# Editing a nanobody against an HPt domain

The starting design was a 121-residue nanobody, modelled against a largely helical site on an HPt domain-containing protein from Enterocloster clostridioformis. All structures and outcomes here are computed predictions, and none was measured experimentally.

Target sequence: MDEVRKERLMVAGIDVNGTLERFMGNEALLEQMLNKFKDDTHFQKLLEAAKQLNGDEGLSFSHTLKGMCGNLGMTELYELFDRQVRIFRGGDIADAFALLSEITPVYERMMEAICGVA

Starting nanobody: QVQLVESGGGLVQAGGSLRLSCAASGRTDDIIRMGWFRQAPGKEREFVAVVFVYFGITDYAHSVKGRFTISRDNAKNTVYLQMNSLKPEDTAVYYCAVEDQLSAHGYFDYWGQGTQVTVSS

The two are predicted to dock like this:
């Protein structure tokens, strides 16, 4: 992983240094995980669950996305999914899905940074 | 607050196999990594294997690659270490460790008490 890419990820809000410590300095492993996140379909499935107001699927997908963000040091996105998970668990399905208006632009910013298009 | 309990250690002849287990309990919802470390007498604790919970990606110390396999049972919050082709050099206390995102600083936050593995020649 070159320094330009590291800087782009950090500017987007990814805790690259803390995440590399989590991977014990293995940059190739971090890149492998970033590539898996790039190709992950859970966010699209969460959007589909929202169209159907399917709270059980919404909770499941949101919780998985929360964990992925935690592994990658996406602190802002992690906190948003954590909030969404808590709202789902409180039974407020419509309010949980409404949080997608805040989540989506942050998720898109993470994806743009990972895809490497400046 | 996560509690970790290792099991499966013991005495085995060189070339043999053992399977270690580590059950996590307590606040396990935010566990993002689970791993194994070991410490031989007079040596520093060393990394053995790790699994990244939500990606399913694993990594290993070079000394155990191809012989040890880490795996996880999602339903039970349990991580396993299958140790094959054991050597006397693998003799150590094996520790389970987890990272919790609520406390995460890139370090393993919670550790088990350890289980002894002894490989006789």
């Amino acid at each position: 992983m070159d320094e330009v890419r590291k800087e782009r990820l950090m500017v987007a809000g990814i805790d690259v240094n803390g995440t590399l410590e989590r991977f014990m300095g293995n940059e190739a492993l971090l890149e492998q995980m970033l590539n898996k996140f790039k190709d992950d379909t859970h966010f699209q499935k969460l959007l589909e669950a929202a169209k159907q107001l399917n709270g059980d699927e919404g909770l499941s997908f949101s919780h998985t996305l929360k964990g992925m963000c935690g592994n990658l040091g996406m602190t802002e996105l992690y906190e948003l999914f954590d909030r969404q998970v808590r709202i789902f668990r409180g039974g407020d399905i419509a309010d949980a899905f409404a949080l997608l208006s805040e989540i989506t632009p942050v998720y898109e910013r993470m994806m743009e940074a990972i895809c490497g298009v400046a | 607050q996560v509690q970790l309990v290792e099991s499966g250690g013991g005495l085995v002849q060189a070339g043999g196999s053992l399977r270690l287990s580590c059950a996590a309990s307590g606040r396990t919802d935010d566990i993002i990594r689970m791993g194994w470390f070991r410490q031989a007498p007079g040596k520093e604790r060393e990394f053995v294997a790790v699994v990244f919970v939500y990606f399913g990606i694993t990594d290993y110390a070079h000394s155990v690659k191809g012989r040890f396999t880490i795996s996880r049972d999602n339903a039970k919050n349990t991580v396993y270490l299958q140790m094959n082709s054991l050597k006397p050099e693998d003799t150590a206390v094996y520790y389970c460790a987890v990272e919790d995102q609520l406390s995460a600083h890139g370090y393993f936050d919670y550790w088990g008490q350890g289980t002894q593995v002894t490989v006789s020649s």

Residues are numbered sequentially along each chain, with no antibody numbering scheme. In CDR2, the binder's Phe52, Tyr54, Phe55 and Ile57 covered a mostly nonpolar target patch that included Leu29, Met33, Phe37, Met68 and Leu72. In CDR1, Asp29 and Asp30 formed salt bridges with the target's Arg89 and Lys66. Glu99 of CDR3 paired with the target's Arg22.

Each mutant was built from the current lead, initially this design, and compared with it. Edits were carried forward only when a mutant became the lead.

## Around the target's Arg22 and the CDR2 patch

The first mutant combined R33K and D59I. The binder's Arg33 had hydrogen-bonded to the backbone of the target's Arg22, placing two positive charges close together, while Asp59 had hydrogen-bonded to the target's Asn26 and touched Leu29. The predicted grip on the target was loosened. Lys33 kept the backbone bond and Ile59 still met Leu29, but the bond to Asn26 was gone. That loss may have mattered, though the edits were not tested separately.

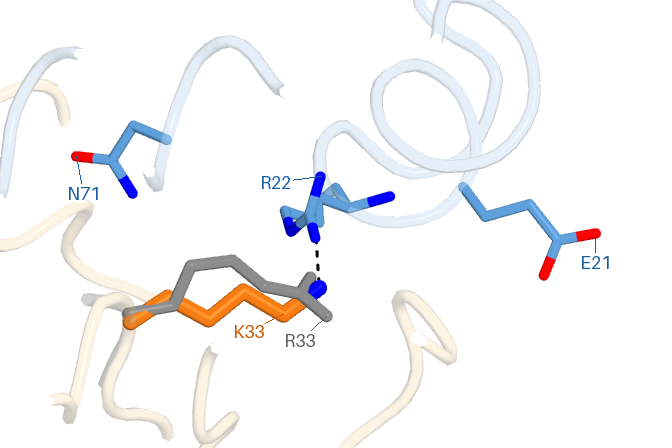
R33K beside the target's Glu21, Arg22 and Asn71, with the old side chain gray, the new one orange and target residues blue. In every panel, a dashed line is a polar contact in that particular model; the description keeps to bonds found in a majority of the models.

I57R replaced an isoleucine that lay against the target's Leu29, Gln32, Met33 and Lys36. In this binder, the edit sharply reduced predicted binding. The mutant could not be placed reliably on the target, so its contacts were unknown. A positive charge plausibly suited neither the nonpolar surface nor the neighbouring Lys36.

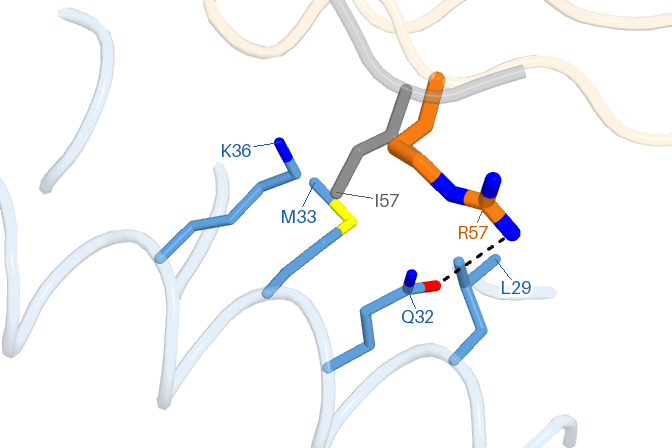
I57R with the target's Leu29, Gln32, Met33 and Lys36.

Y54F removed the hydroxyl from a ring resting on the target's Thr64, Gly67 and Met68. The change seemed to do little for predicted binding, and the lead stayed. Phe54 kept those contacts and added the target's His63, suggesting that the hydroxyl was dispensable.

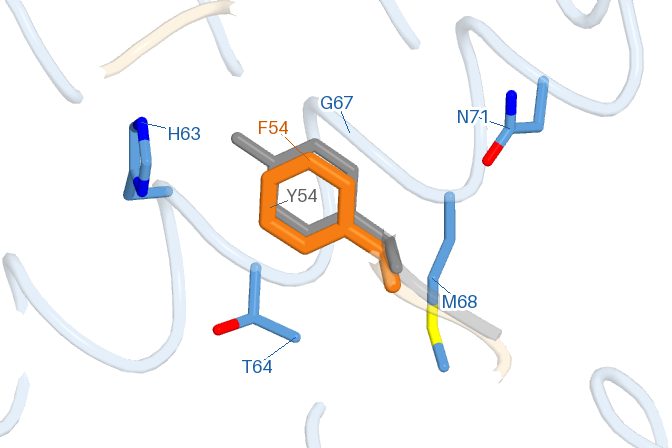
Y54F with the target's His63, Thr64, Gly67 and Met68.

R33S shortened the binder arginine that had leaned on the target's Arg22 and bonded to its backbone. The effect on predicted binding was positive, and this mutant became the current lead. Ser33 hydrogen-bonded to the target's Asn71, while the binder's Ile32 left Arg22 for the target's Gly67 and Gly70. Relief of charge repulsion and a better-seated CDR1 were likely reasons.

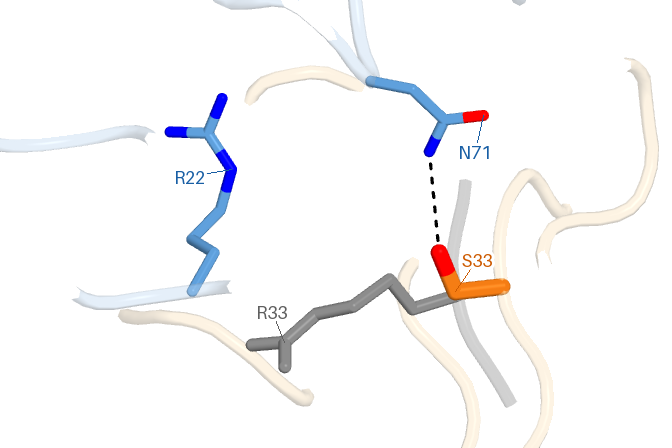
R33S with the target's Arg22 and Asn71.

I57G removed the binder side chain that now touched the target's Gln32, Met33 and Lys36. The modelled grip was greatly loosened. Gly57 only grazed Met33, leaving the patch less covered and perhaps the loop more flexible. Together with the arginine mutant, this suggested that the position needed uncharged bulk.

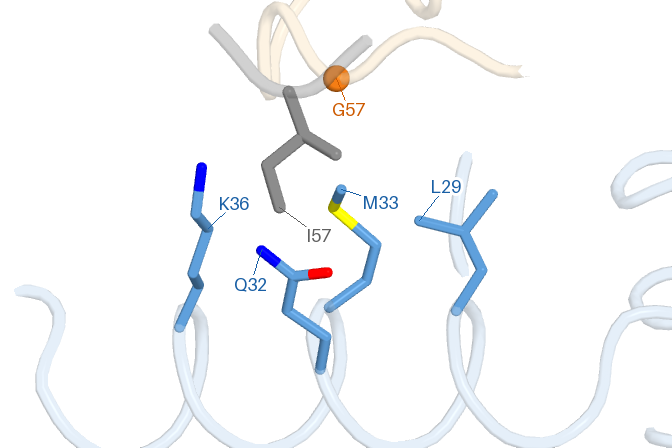
I57G with the target's Leu29, Gln32, Met33 and Lys36.

## Along the target's His63 to Asn71 stretch

D30L replaced the binder aspartate that paired with the target's Lys66. The edit reduced predicted binding. Leu30 found no lasting partner, and the binder's Asp29 lost its backbone hydrogen bond to the target's His63. The salt bridge had probably helped hold this part of CDR1 in place.

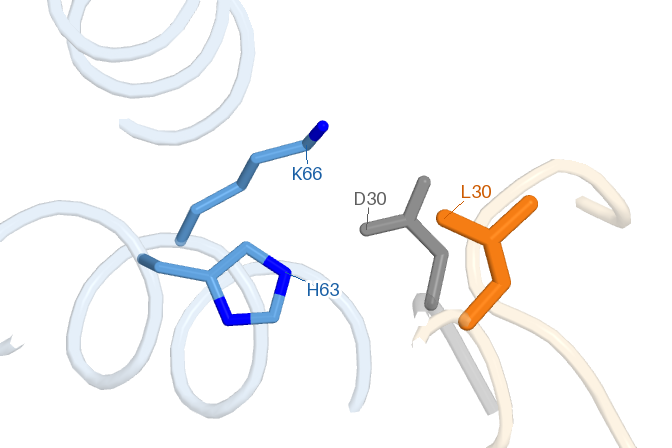
D30L with the target's His63 and Lys66.

Y54W enlarged the binder ring, which in the current lead touched the target's Thr64 and Gly67. The change seemed to hurt predicted binding. Trp54 also reached the target's His63 and Met68 and made a backbone hydrogen bond with Asn71, but the binder's Ile32 lost the target's Gly67. The larger ring may have crowded its neighbour, offsetting its own gains.

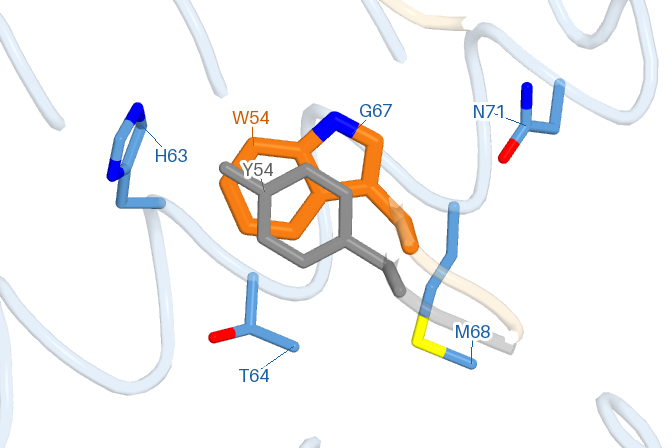
Y54W with the target's His63, Thr64, Gly67, Met68 and Asn71.

Y54F was tried again, now alongside Ser33, replacing the tyrosine over the target's Thr64 and Gly67. Its effect on predicted binding was positive, and the mutant became the current lead. Phe54 held both contacts and added the target's His63. It had also reached His63 in the earlier, neutral mutant, so the contacts did not explain the difference. The benefit may have depended on how CDR1 sat after R33S.

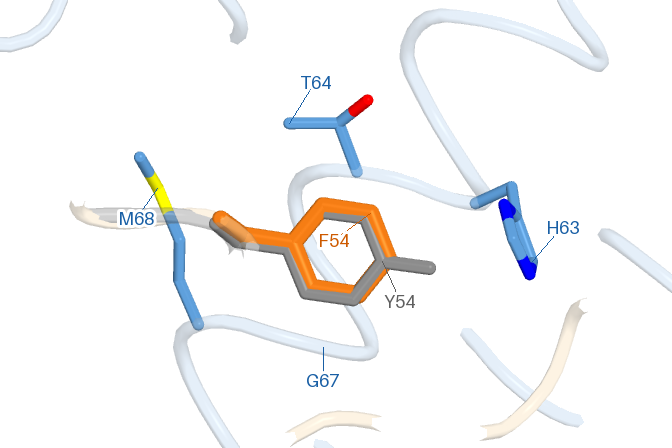
Y54F with the target's His63, Thr64, Gly67 and Met68.

S33L and F54K were made together. The binder's Ser33 had bonded to the target's Asn71, and Phe54 had covered His63, Thr64 and Gly67. The predicted grip was much weaker. Leu33 turned to the target's Arg22, Lys54 met only Met68, and the binder's Ile32 lost the target's Gly67, Gly70 and Asn71. Both loops seemed to have come away from this helix, though neither edit could be singled out.

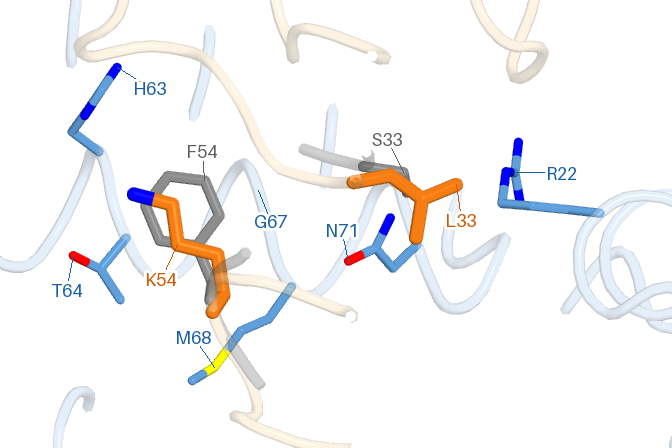
S33L and F54K with the target's Arg22, His63, Thr64, Gly67, Met68 and Asn71.

## CDR3 and the neighbouring loops

E99N came with G106Y. The binder's Glu99 had formed a salt bridge with the target's Arg22, which Gly106 only brushed. In this binder, the pair reduced predicted binding. Tyr106 reached the target's Gly18 and Glu21, but Asn99 hardly met Arg22, and the binder's Ser33 lost its bond to the target's Asn71. The new ring may not have repaid those polar losses, though the edits were not separated.

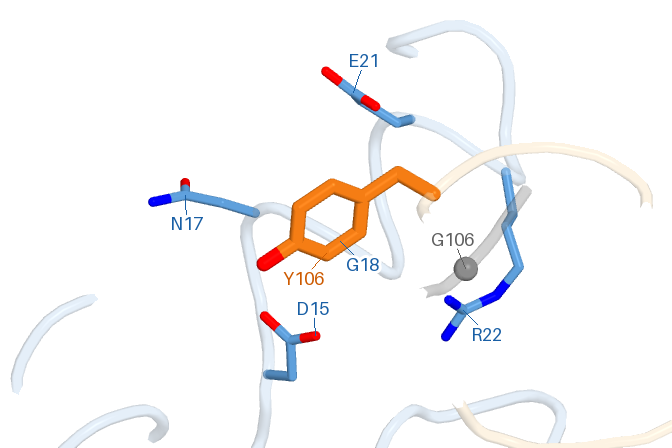
G106Y with the target's Gly18, Glu21 and Arg22, the old binder laid onto the new pose.

Y107G removed a binder tyrosine that hydrogen-bonded to the target's Glu21. The change seemed to do nothing much to predicted binding. Gly107 only skimmed the target's Arg22, so the lost bond had probably been worth little.

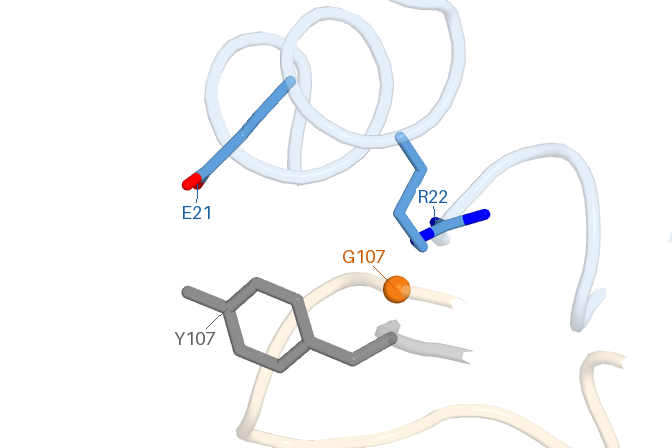
Y107G with the target's Glu21 and Arg22.

I32L was paired with L102P. The binder's Ile32 had rested on the target's Gly67, Gly70 and Asn71, while Leu102 had just grazed Tyr78. The effect on predicted binding was positive, and the mutant became the current lead. Leu32 kept both glycines and made a backbone hydrogen bond with Asn71, and Pro102 settled against Gly70 and Tyr78. Glycines leave a helix surface open to close nonpolar contact, and proline may also have stiffened CDR3, but the credit belonged to the pair.

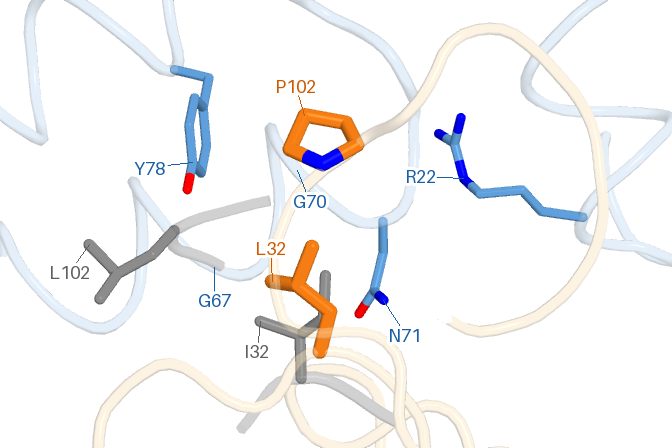
I32L and L102P with the target's Gly67, Gly70, Asn71 and Tyr78.

D100T and Y107G altered a binder aspartate that brushed the target's Tyr78 and a tyrosine that now had no stable contact. The modelled grip stayed about as it was. Thr100 and Gly107 only grazed the target's Tyr78 and Arg22, respectively, suggesting that both positions were peripheral. The binder's Asp30 lost a hydrogen bond to the target's His63 at no evident cost.

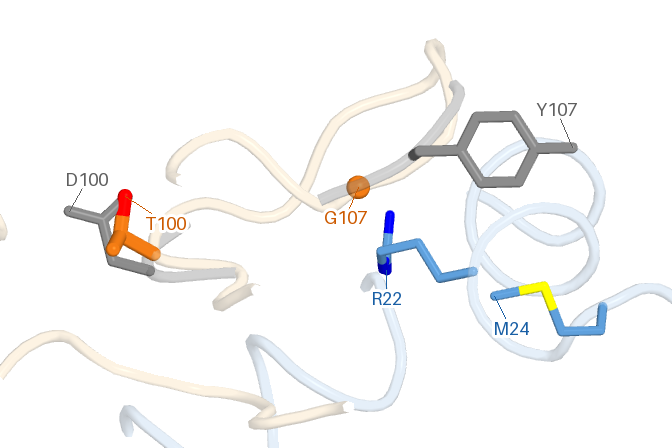
D100T and Y107G with the target's Arg22 and Met24.

Y107G was next combined with F108Y. The binder's Tyr107 had no regular partner, and Phe108 lightly touched the target's Met24. The edits did not appreciably alter predicted binding. Gly107 stayed clear of the target, while Tyr108 lay more fully against Met24, apparently too small a gain to matter.

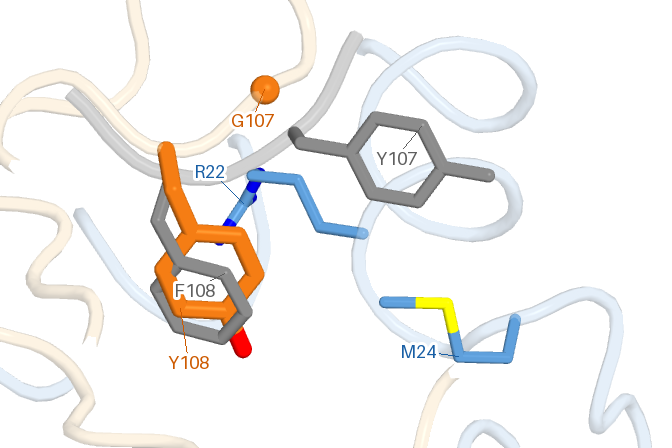
Y107G and F108Y with the target's Arg22 and Met24.

F108Y alone added a hydroxyl to the binder ring near the target's Met24. It seemed to make little difference to predicted binding. Tyr108 only skirted the target's Arg22 and Met24, consistent with a position at the rim.

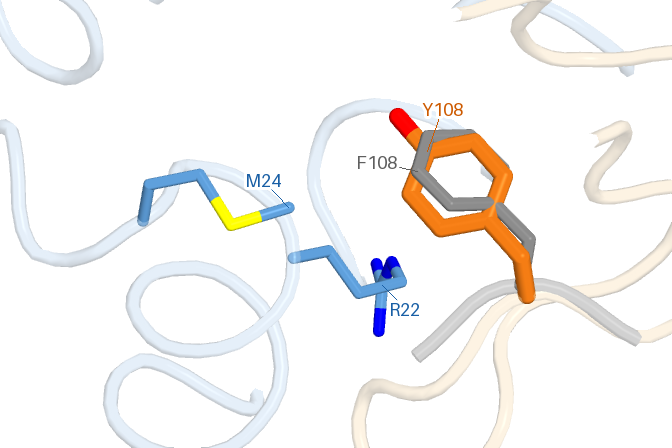
F108Y with the target's Arg22 and Met24.

Y107G was also tested alone in this lead, where the tyrosine had no consistent contact. The effect on predicted binding was neutral. Gly107 brushed the target's Arg22, and the binder's Ile57 regained a contact with the target's Met33. The tyrosine again looked dispensable.

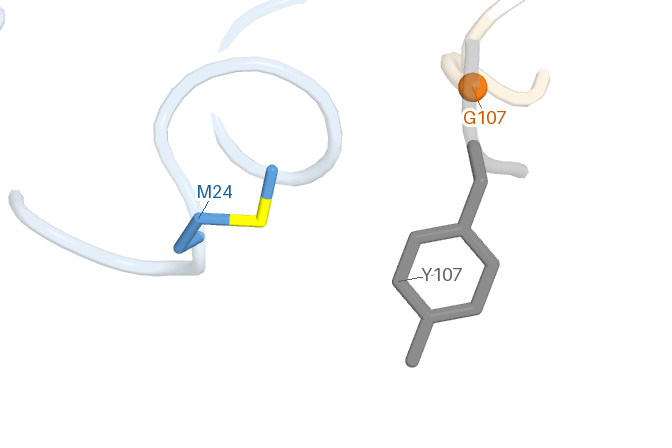
Y107G with the target's Met24.

D100T alone replaced the binder aspartate at the fringe of the target's Tyr78. The predicted grip was essentially unchanged. Thr100 was just as marginal, and the binder's Asp30 again lost its bond to the target's His63. Neither that bond nor the charge at position 100 appeared important.

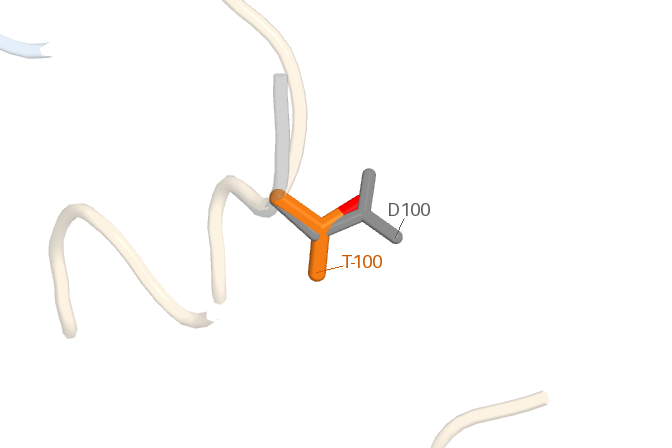
D100T, with no target residue close enough to be drawn.

Q101D put a negative charge in place of a binder glutamine that grazed the target's Tyr78. The edit left predicted binding about the same. Asp101 had no lasting partner, although the binder's Pro102 gained a backbone hydrogen bond with the target's Arg22. These small shifts were probably of little consequence.

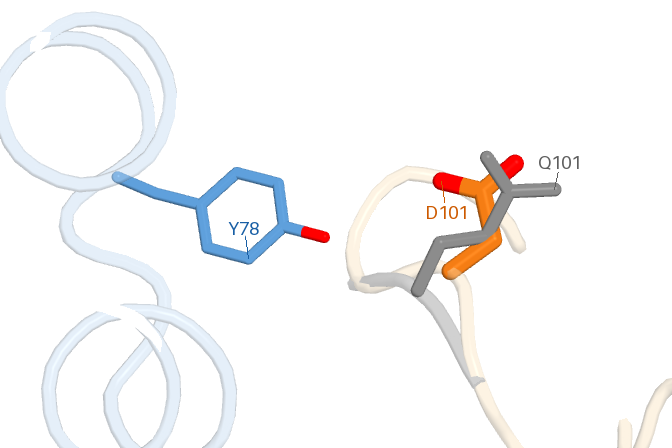
Q101D with the target's Tyr78.

## The pocket at the target's Phe37

F55Q replaced the binder ring nestled among the target's Met33, Lys36, Phe37, Met68, Asn71 and Leu72. The change seemed to hurt predicted binding. Gln55 kept Met33 and Asn71 and made a backbone hydrogen bond with Lys36, but lost Phe37, Met68 and Leu72. A polar amide was probably a poor filler for this greasy pocket.

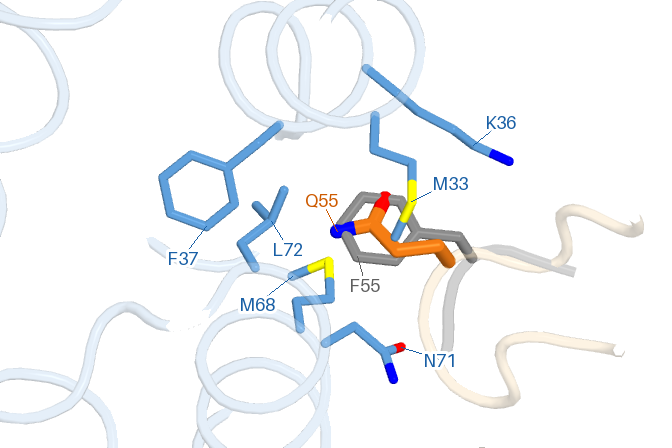
F55Q with the target's Met33, Lys36, Phe37, Met68, Asn71 and Leu72.

## The whole interface

The best design carried I32L, R33S, Y54F and L102P. It was predicted to bind far better than the start, with a confidently modelled interface.

Final nanobody: QVQLVESGGGLVQAGGSLRLSCAASGRTDDILSMGWFRQAPGKEREFVAVVFVFFGITDYAHSVKGRFTISRDNAKNTVYLQMNSLKPEDTAVYYCAVEDQPSAHGYFDYWGQGTQVTVSS

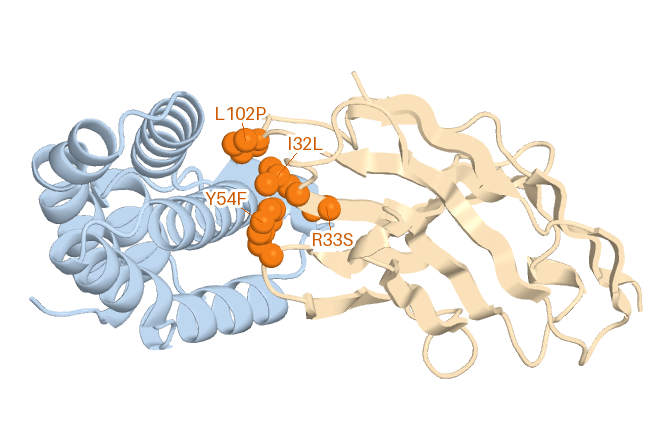
The final complex, with the target pale blue, the binder pale orange and side chains that differ from the start as orange spheres.

The predictions favored a nonpolar CDR2, with Phe55 in the pocket at the target's Phe37, Ile57 beside the target's Gln32 and Lys36, and Phe54 over its His63 to Met68 surface. They also favored a small polar residue at binder position 33, and Leu32 with Pro102, tested only together, against the target's Gly67, Gly70 and Tyr78.

Around that core, the favored design kept the binder's Asp30 opposite the target's Lys66. It also kept Glu99 opposite Arg22 and Asp59 opposite Asn26, though those two were changed only in double mutants. Binder positions 100, 101, 107 and 108 tolerated the edits tried. The predictions argued against arginine facing the target's Arg22 from position 33, leucine at 30, tryptophan at 54, glutamine at 55, and either arginine or glycine at 57.